# Reshaping a minibinder for NtrC, swap by swap

The starting design is a 74-residue minibinder with three helices, and modelling finds no convincing way to seat it on its target, the response regulatory domain of the transcriptional regulator NtrC from Bradyrhizobium sp. All structures and binding effects here are computed, not measured.

Target sequence: SILVADDDTAIRTVLNQALSRAGYEVRLTGNAATLWRWVSQGEGDLVITDVVMPDENAFDLLPRIKKMRPNLPVIVMSAQNTFMTAIRPSERGAYEYLPKPFDLKELITIVGRAL

Starting binder: SELSERRREEYRREQERLRRQLEELIEEIRRDGGLTAAHAERFDAIMRDYRGKLGREELDAMLEFFIDELLRNQ

Computed backbone of the complex, before any changes:
């Protein structure tokens, strides 16, 4: 199953449909607290999260996820390409960065690779 | 009956109208290099406008069409 965190309801709708059509079971939330609860309960095989959420930044959340579940892949969606270059991901921190605007095909490809 | 046919024609016109709006949005997404939050919000708004005009099956089909086109391109 895939856990998705993005505070934009319309983005969640598109991701839900695209991932479900690709055959994945999806759980979606608008906030970091719910995502963390799911992760800490052992749910999910992959996380897709936006950087900015109303309650917590994904980069503050990512170290906690990695510490608790080091093998859980996390895809982070970011609007800042410079940020992605400067933070060139450690494989232990984030599995992949996906820039915004994002290509839905690319997202589905990355998801298939991570699982 | 003529009344039944008029309702069917009106329904068809609404479906065509929705399809054209989604096609326009798809073209914008392609020109912008990918999906933005603004695109997704516009998609949601378009679909909301048709909830009283089209049935769930037709709206689900248009959602699938939208996703298919975004997945097909490039």
């Amino acid at each position: 199953s895939i856990l998705v965190a993005d505070d934009d309801t319309a983005i969640r709708t598109v991701l839900n449909q695209a991932l479900s059509r690709a055959g994945y079971e999806v759980r979606l939330t608008g906030n970091a607290a719910t995502l963390w609860r799911w992760v800490s309960q052992g749910e999910g095989d992959l996380v897709i999260t936006d950087v900015v959420m109303p309650d917590e930044n994904a980069f503050d959340l990512l170290p906690r996820i990695k510490k608790m579940r080091p093998n859980l892949p996390v895809i982070v969606m970011s609007a800042q390409n410079t940020f992605m270059t400067a933070i060139r991901p450690s494989e232990r921190g984030a599995y992949e960065y996906l820039p915004k605007p994002f290509d839905l095909k690319e997202l589905i490809t990355i998801v298939g690779r991570a699982l | 009956s003529e009344l039944s046919e008029r309702r069917r024609e009106e329904y068809r016109r609404e479906q065509e109208r929705l399809r054209r709006q989604l096609e326009e949005l798809i073209e914008e997404i392609r020109r912008d290099g990918g999906l933005t939050a603004a695109h997704a919000e516009r998609f949601d708004a378009i679909m909301r406008d048709y909830r009283g005009k089209l049935g769930r099956e037709e709206l689900d089909a248009m959602l699938e069409f939208f996703i298919d086109e975004l997945l097909r391109n490039q």

## Thr36 to Ser, Asp44 to Lys, Leu63 to Gly, Glu64 to Asp

The first mutant changes the binder's Thr36 in a loop, Asp44 in helix 2, and Leu63 and Glu64 in helix 3, none with reliable contacts. Carrying these swaps, the binder is predicted to grip far more strongly than the starting design.

Ser36 now rests on target Pro101, while Lys44 hydrogen-bonds to target Thr9 and lies against Ala10 and Thr13. Gly63 grazes target Gln17, and Asp64 forms a salt bridge with target Arg21. No single swap can take the credit, and all carry forward as the running best.

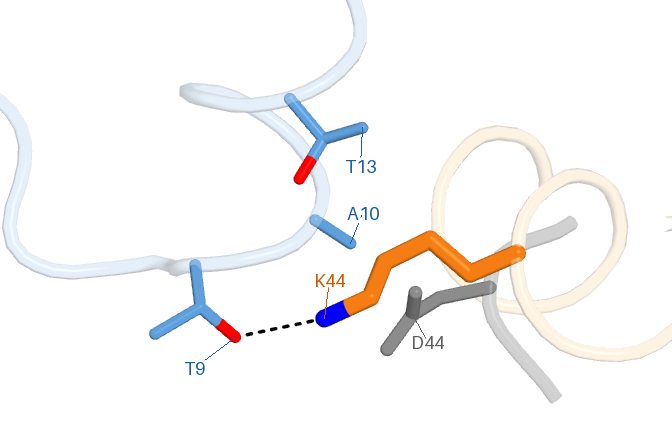
Asp44 to Lys beside target Thr9, Ala10 and Thr13, with the old side chain gray, the new one orange and target residues blue. These views use one predicted model apiece and draw its polar contacts as dashes; the text counts only contacts that most of the models share.

## Arg48 to Glu, Gly52 to Pro

Neither Arg48 nor Gly52, in binder helix 2, steadily touches the target. Here's what the pair of swaps does: it raises predicted affinity, and both stay.

The new residues make no lasting contact either, so any effect is probably indirect. Elsewhere, Asp64 gains a hydrogen bond to target Gln17, Lys44 trades its hydrogen bond to target Thr9 for packing, and Asn73 leaves target Lys105.

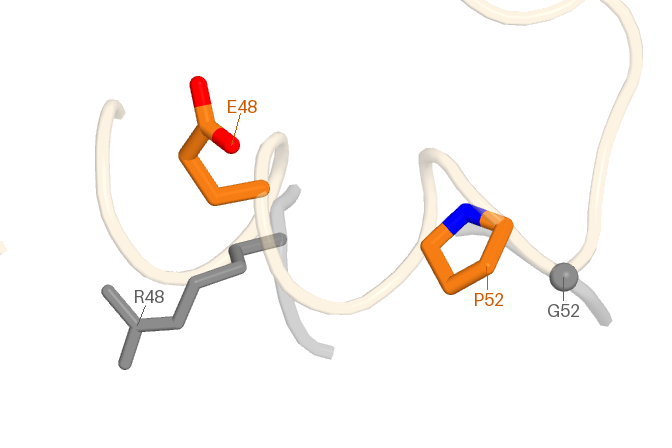
Arg48 to Glu and Gly52 to Pro, with no target residue close enough to draw.

## Phe43 to Leu

Phe43, in binder helix 2, lies against target Thr13 and Val14. The computed verdict on Leu: a greatly impaired binder.

Leu43 only brushes Val14, and binder Lys44 loses target Thr9. The smaller side chain probably cannot cover the surface the ring does, so Phe stays.

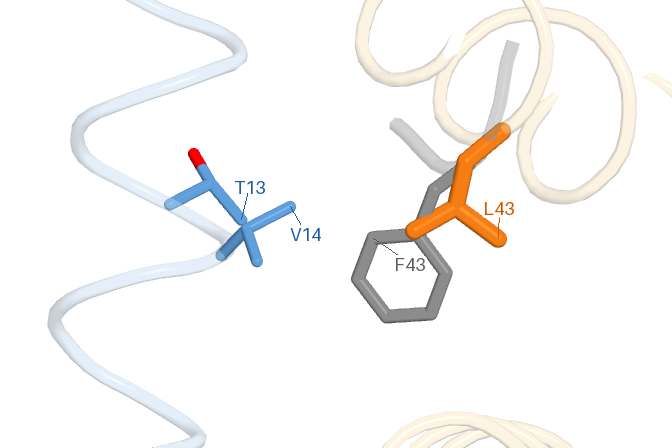
Phe43 to Leu beside target Thr13 and Val14.

## Gly34 to Ala, Phe43 to Tyr, Asp68 to Gly, Leu70 to Phe

Besides Phe43, this mutant alters loop residue Gly34, which skims target Pro101 and Phe102. In helix 3 it replaces Asp68, salt-bridged to target Arg21, and Leu70, which leans on target Leu104. Binding-wise, the mutant is predicted to be severely impaired, and it is dropped.

No reliable pose remains. A lost salt bridge or crowding by larger side chains could each contribute.

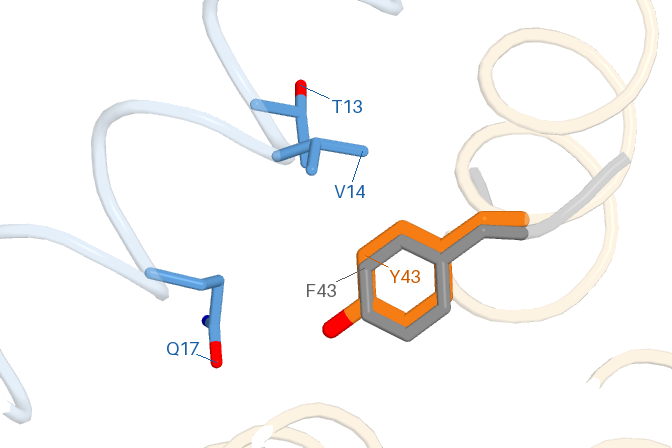
Phe43 to Tyr beside target Thr13, Val14 and Gln17.

## Asp64 to Ser

Binder Asp64 hydrogen-bonds to target Gln17 and pairs with target Arg21. Swapping in Ser is expected to leave a weaker binder, so Asp stays.

Ser64 hardly reaches Arg21, probably because it is short and uncharged. Binder Phe43, Lys44 and Ile67 also lose some packing.

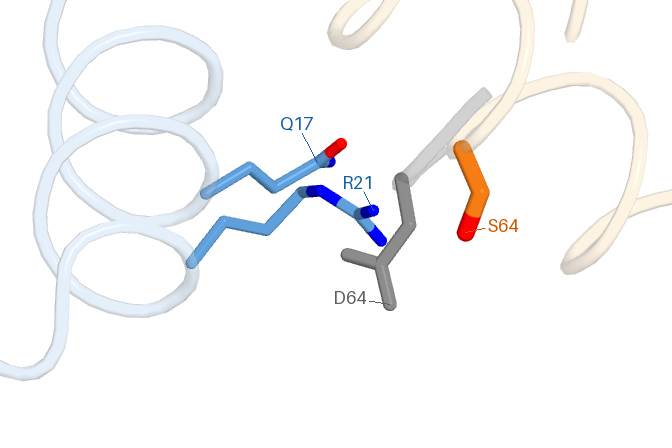
Asp64 to Ser beside target Gln17 and Arg21.

## Leu71 to Pro

Leu71, at the end of binder helix 3, sits against target Leu104 and Lys105. With Pro there, the modelled interaction is far weaker than that of the running best.

Pro71 merely grazes target Asp103, and new backbone hydrogen bonds elsewhere do not compensate. Proline gives up leucine's hydrophobic reach and may distort the helix end. Leu stays.

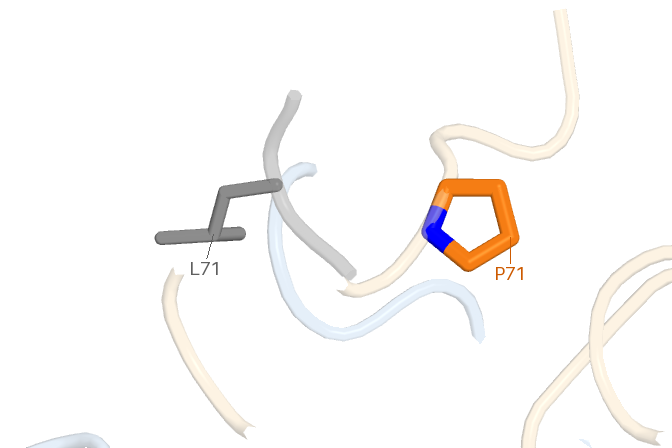
Leu71 to Pro, with the old binder laid onto the new pose and no target residue close enough to draw.

## Asp64 to Leu

This mutant puts a nonpolar side chain where binder Asp64 engages target Gln17 and Arg21. The swap lowers predicted affinity and is discarded.

Leu64 keeps only a faint touch on Arg21, and the same packing is lost elsewhere as with Ser. Together, the two mutants suggest that this spot favors a carboxylate.

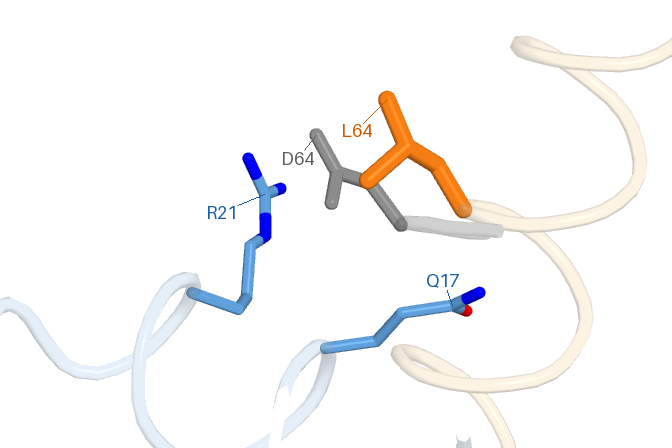
Asp64 to Leu beside target Gln17 and Arg21.

## Leu35 to Phe

Binder loop residue Leu35 nestles against target Val14 and Phe102, and its backbone hydrogen-bonds to that of Phe102. The predicted verdict on Phe: a much poorer binder.

The model can no longer place it reliably. The ring may be too bulky to let the backbones pair, and Leu is kept.

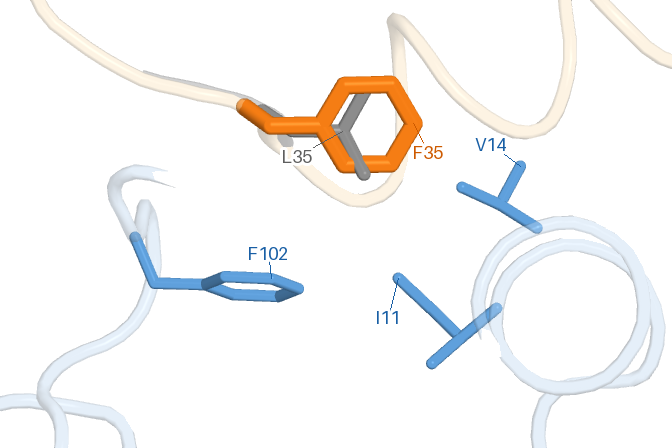
Leu35 to Phe beside target Ile11, Val14 and Phe102.

## Ala37 to Met, Glu41 to Gln, Phe43 to Asp, Gly63 to Val

In binder helix 2, Ala37 skims target Asp8 and Ile11, Glu41 touches target Ala10 near the like-charged Asp8, and Phe43 covers target Thr13 and Val14. Binder Gly63 brushes target Gln17. In modelled binding, this mutant is badly impaired, and none of it is kept.

No dependable pose emerges. Replacing the Phe43 ring with a charge is a plausible cause, but it is not isolated.

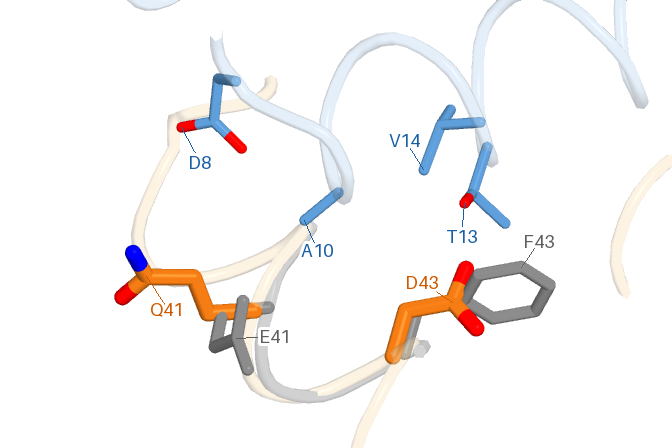
Phe43 to Asp and Glu41 to Gln, laid onto the earlier pose, beside target Asp8, Ala10, Thr13 and Val14.

## Asp60 to Asn

Asp60, in binder helix 3, only just reaches target Gln17. Swapping in Asn is predicted to make a stronger binder, which becomes the running best.

Asn60 hydrogen-bonds to Gln17, with both backbone and side-chain atoms involved. An amide can donate hydrogen bonds as well as accept them, which probably suits this partner.

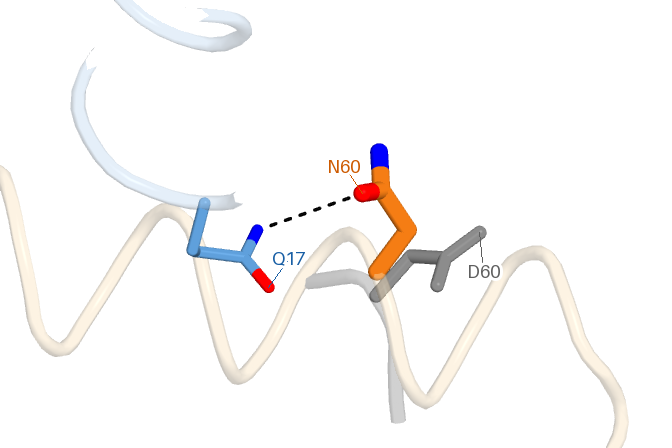
Asp60 to Asn beside target Gln17.

## Ala37 to Leu, Gly63 to Asp

Both small binder residues make glancing contacts, Ala37 with target Asp8 and Ile11, and Gly63 with target Gln17. Carrying Leu and Asp, the binder has a far weaker computed interaction than the running best, which stands.

Leu37 presses on Asp8 and Asp63 hydrogen-bonds to Gln17, but binder Glu41 and Phe43 lose their hold on target Ala10 and Thr13, respectively. The added bulk may push helix 2 out of place.

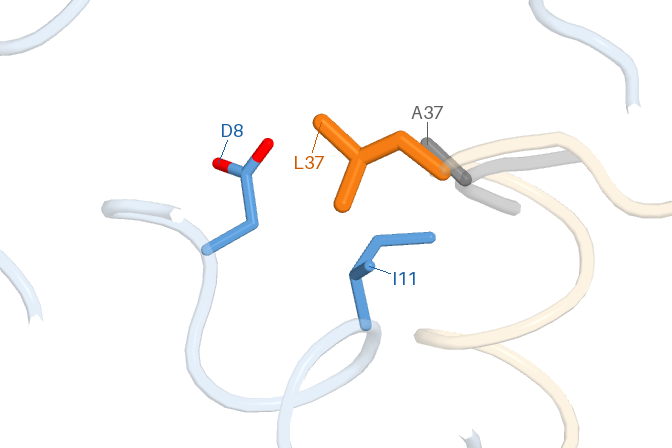
Ala37 to Leu beside target Asp8 and Ile11.

## Gly34 to Val

Binder Gly34 has no side chain to offer target Pro101 and Phe102, which it scarcely touches. Here's what Val does: it sharply raises predicted affinity and joins the running best.

Val34 settles against both residues, probably covering a nonpolar patch that glycine leaves bare. Binder Lys44 also picks up target Thr13, and Leu71 reaches target Ile108.

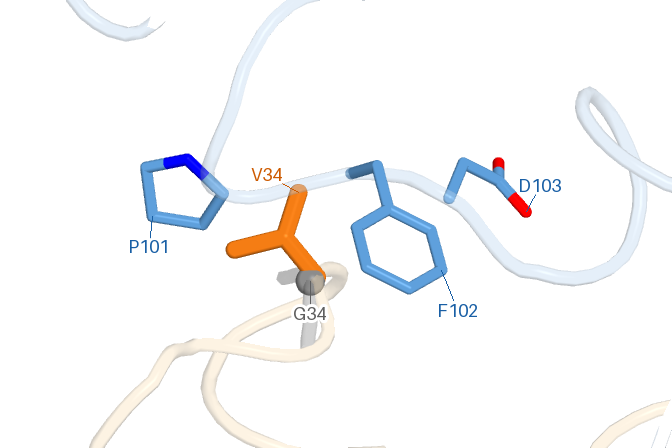
Gly34 to Val beside target Pro101, Phe102 and Asp103.

## Ala40 to Phe

Ala40, in binder helix 2, is tucked against target Ala10 and Ile11. The modelled verdict on Phe: a severely impaired binder.

There is no trustworthy pose, likely because a ring cannot fit where a methyl group already meets the target helix. Ala stays.

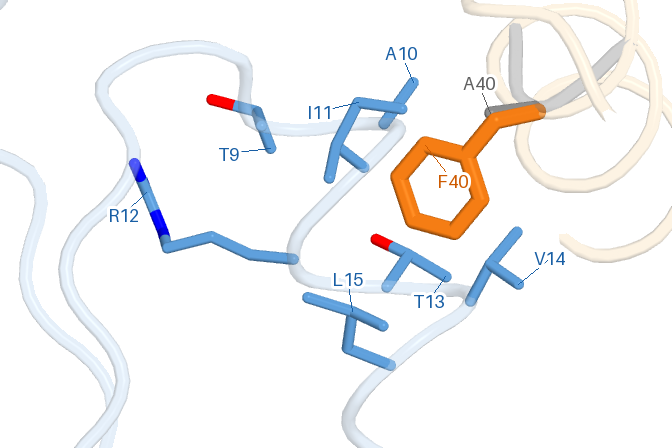
Ala40 to Phe, laid onto the earlier pose, beside target Thr9 through Leu15.

## Val34 to Thr, Leu70 to Phe

Binder Val34 rests on target Pro101 and Phe102, and Leu70 on target Leu104. Binding-wise, this mutant is predicted to be far worse, and both swaps are dropped.

Its placement becomes uncertain. Thr brings a hydroxyl to a nonpolar patch, while Phe may crowd Leu104. Either could be responsible.

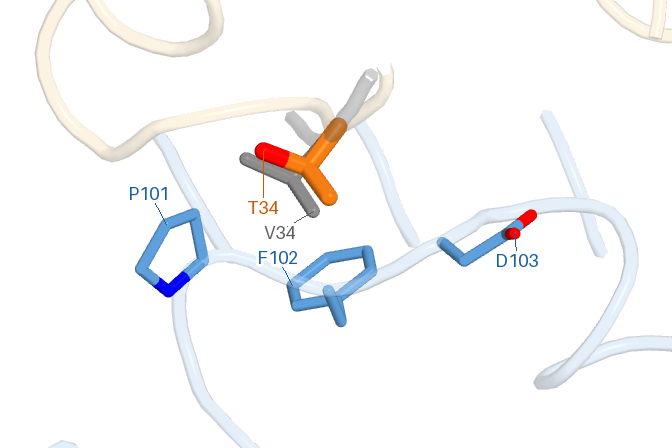
Val34 to Thr beside target Pro101, Phe102 and Asp103.

## Arg30 to Lys, Glu41 to Ala, Leu59 to Met, Arg72 to Lys

Binder Arg30 in helix 1 and Leu59 in helix 3 have no steady partner on the target. Glu41 touches target Ala10 near Asp8, and loop residue Arg72 makes a backbone hydrogen bond to target Lys105. These swaps are expected to leave a roughly equal binder, so the running best is unchanged.

Lys30 and Met59 remain out of contact, and Lys72 keeps the backbone bond. Ala41 removes a like-charge pairing but only brushes Ala10, and Lys44 loses target Thr13, so the effects may cancel.

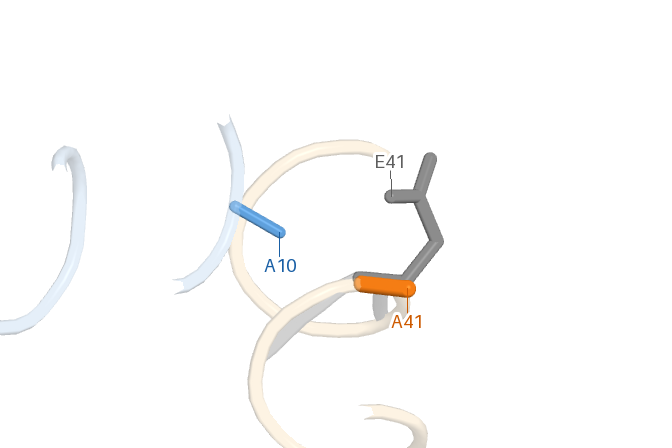
Glu41 to Ala beside target Ala10.

## Phe43 to Thr

Here Thr replaces the binder ring that lies across target Thr13 and Val14. With this swap, the predicted interaction is far weaker than that of the running best, and Phe stays.

The binder has no convincing seat. As with Leu, the likely problem is the loss of a broad nonpolar surface.

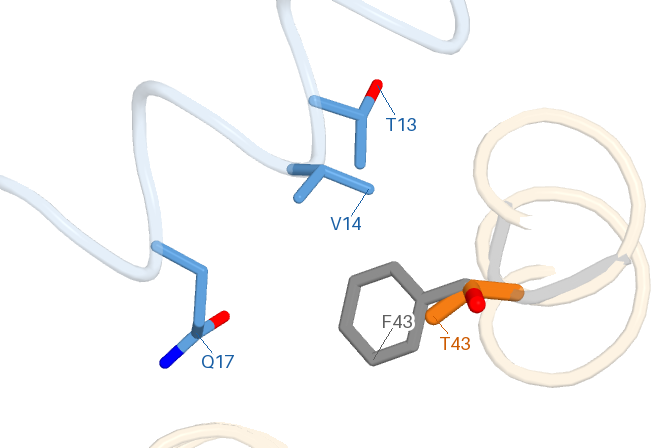
Phe43 to Thr, laid onto the earlier pose, beside target Thr13, Val14 and Gln17.

## Leu35 to Tyr, Leu71 to Tyr

Binder Leu35 contacts target Val14 and Phe102, while Leu71 meets target Leu104, Lys105 and Ile108. Together, the swaps steeply lower computed affinity, and neither is kept.

No reliable pose survives. Crowding at position 35 would fit the earlier Phe result, though Tyr71 may contribute too.

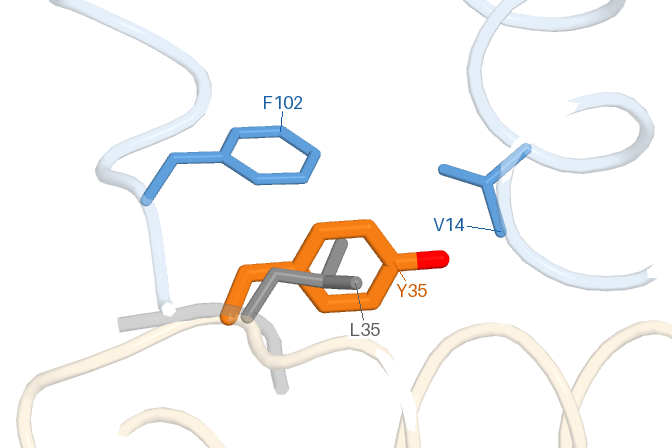
Leu35 to Tyr, laid onto the earlier pose, beside target Val14 and Phe102.

## The final design

The overall best carries Gly34 to Val, Thr36 to Ser, Asp44 to Lys, Arg48 to Glu, Gly52 to Pro, Asp60 to Asn, Leu63 to Gly and Glu64 to Asp. It has a confidently modelled interface and is predicted to bind far better than the start.

Final binder: SELSERRREEYRREQERLRRQLEELIEEIRRDGVLSAAHAERFKAIMEDYRPKLGREELNAMGDFFIDELLRNQ

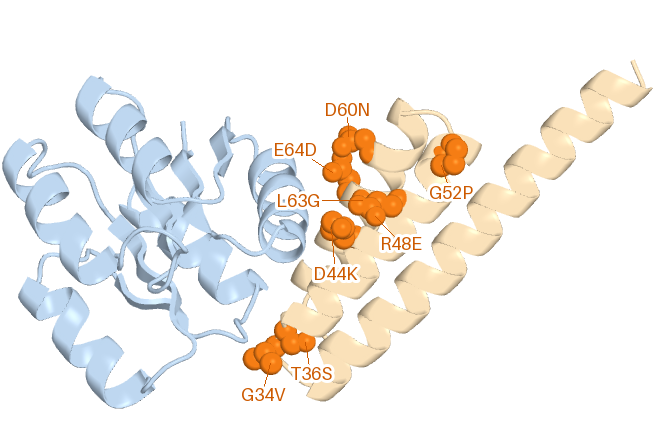
The final complex, with the target pale blue, the binder pale orange and side chains that differ from the start as orange spheres.

## What this target wants

The predictions favor closely fitted nonpolar side chains. In the binder's loop, that means Val34 and Leu35 against target Pro101, Phe102 and Val14, with a backbone hydrogen bond to Phe102. Helix 2 does best with a small Ala40 against target Ala10 and Ile11, and the Phe43 ring over target Thr13 and Val14. Helix 3 gathers aliphatic Ile67, Leu70 and Leu71 around target Leu104.

They also favor matched polar partners: an amide at binder position 60 for target Gln17, and a carboxylate at 64 for target Gln17 and Arg21. Binder Asp68 also pairs with Arg21, and Lys44 lies along target Thr9, Ala10 and Thr13, though neither is tested alone.

On the binder, the predictions argue against rings at 35 or 40, smaller residues at 43, neutral ones at 64 and proline at 71. Extra bulk at 37, 63 or 70 looks risky too, but that evidence comes only from combined swaps.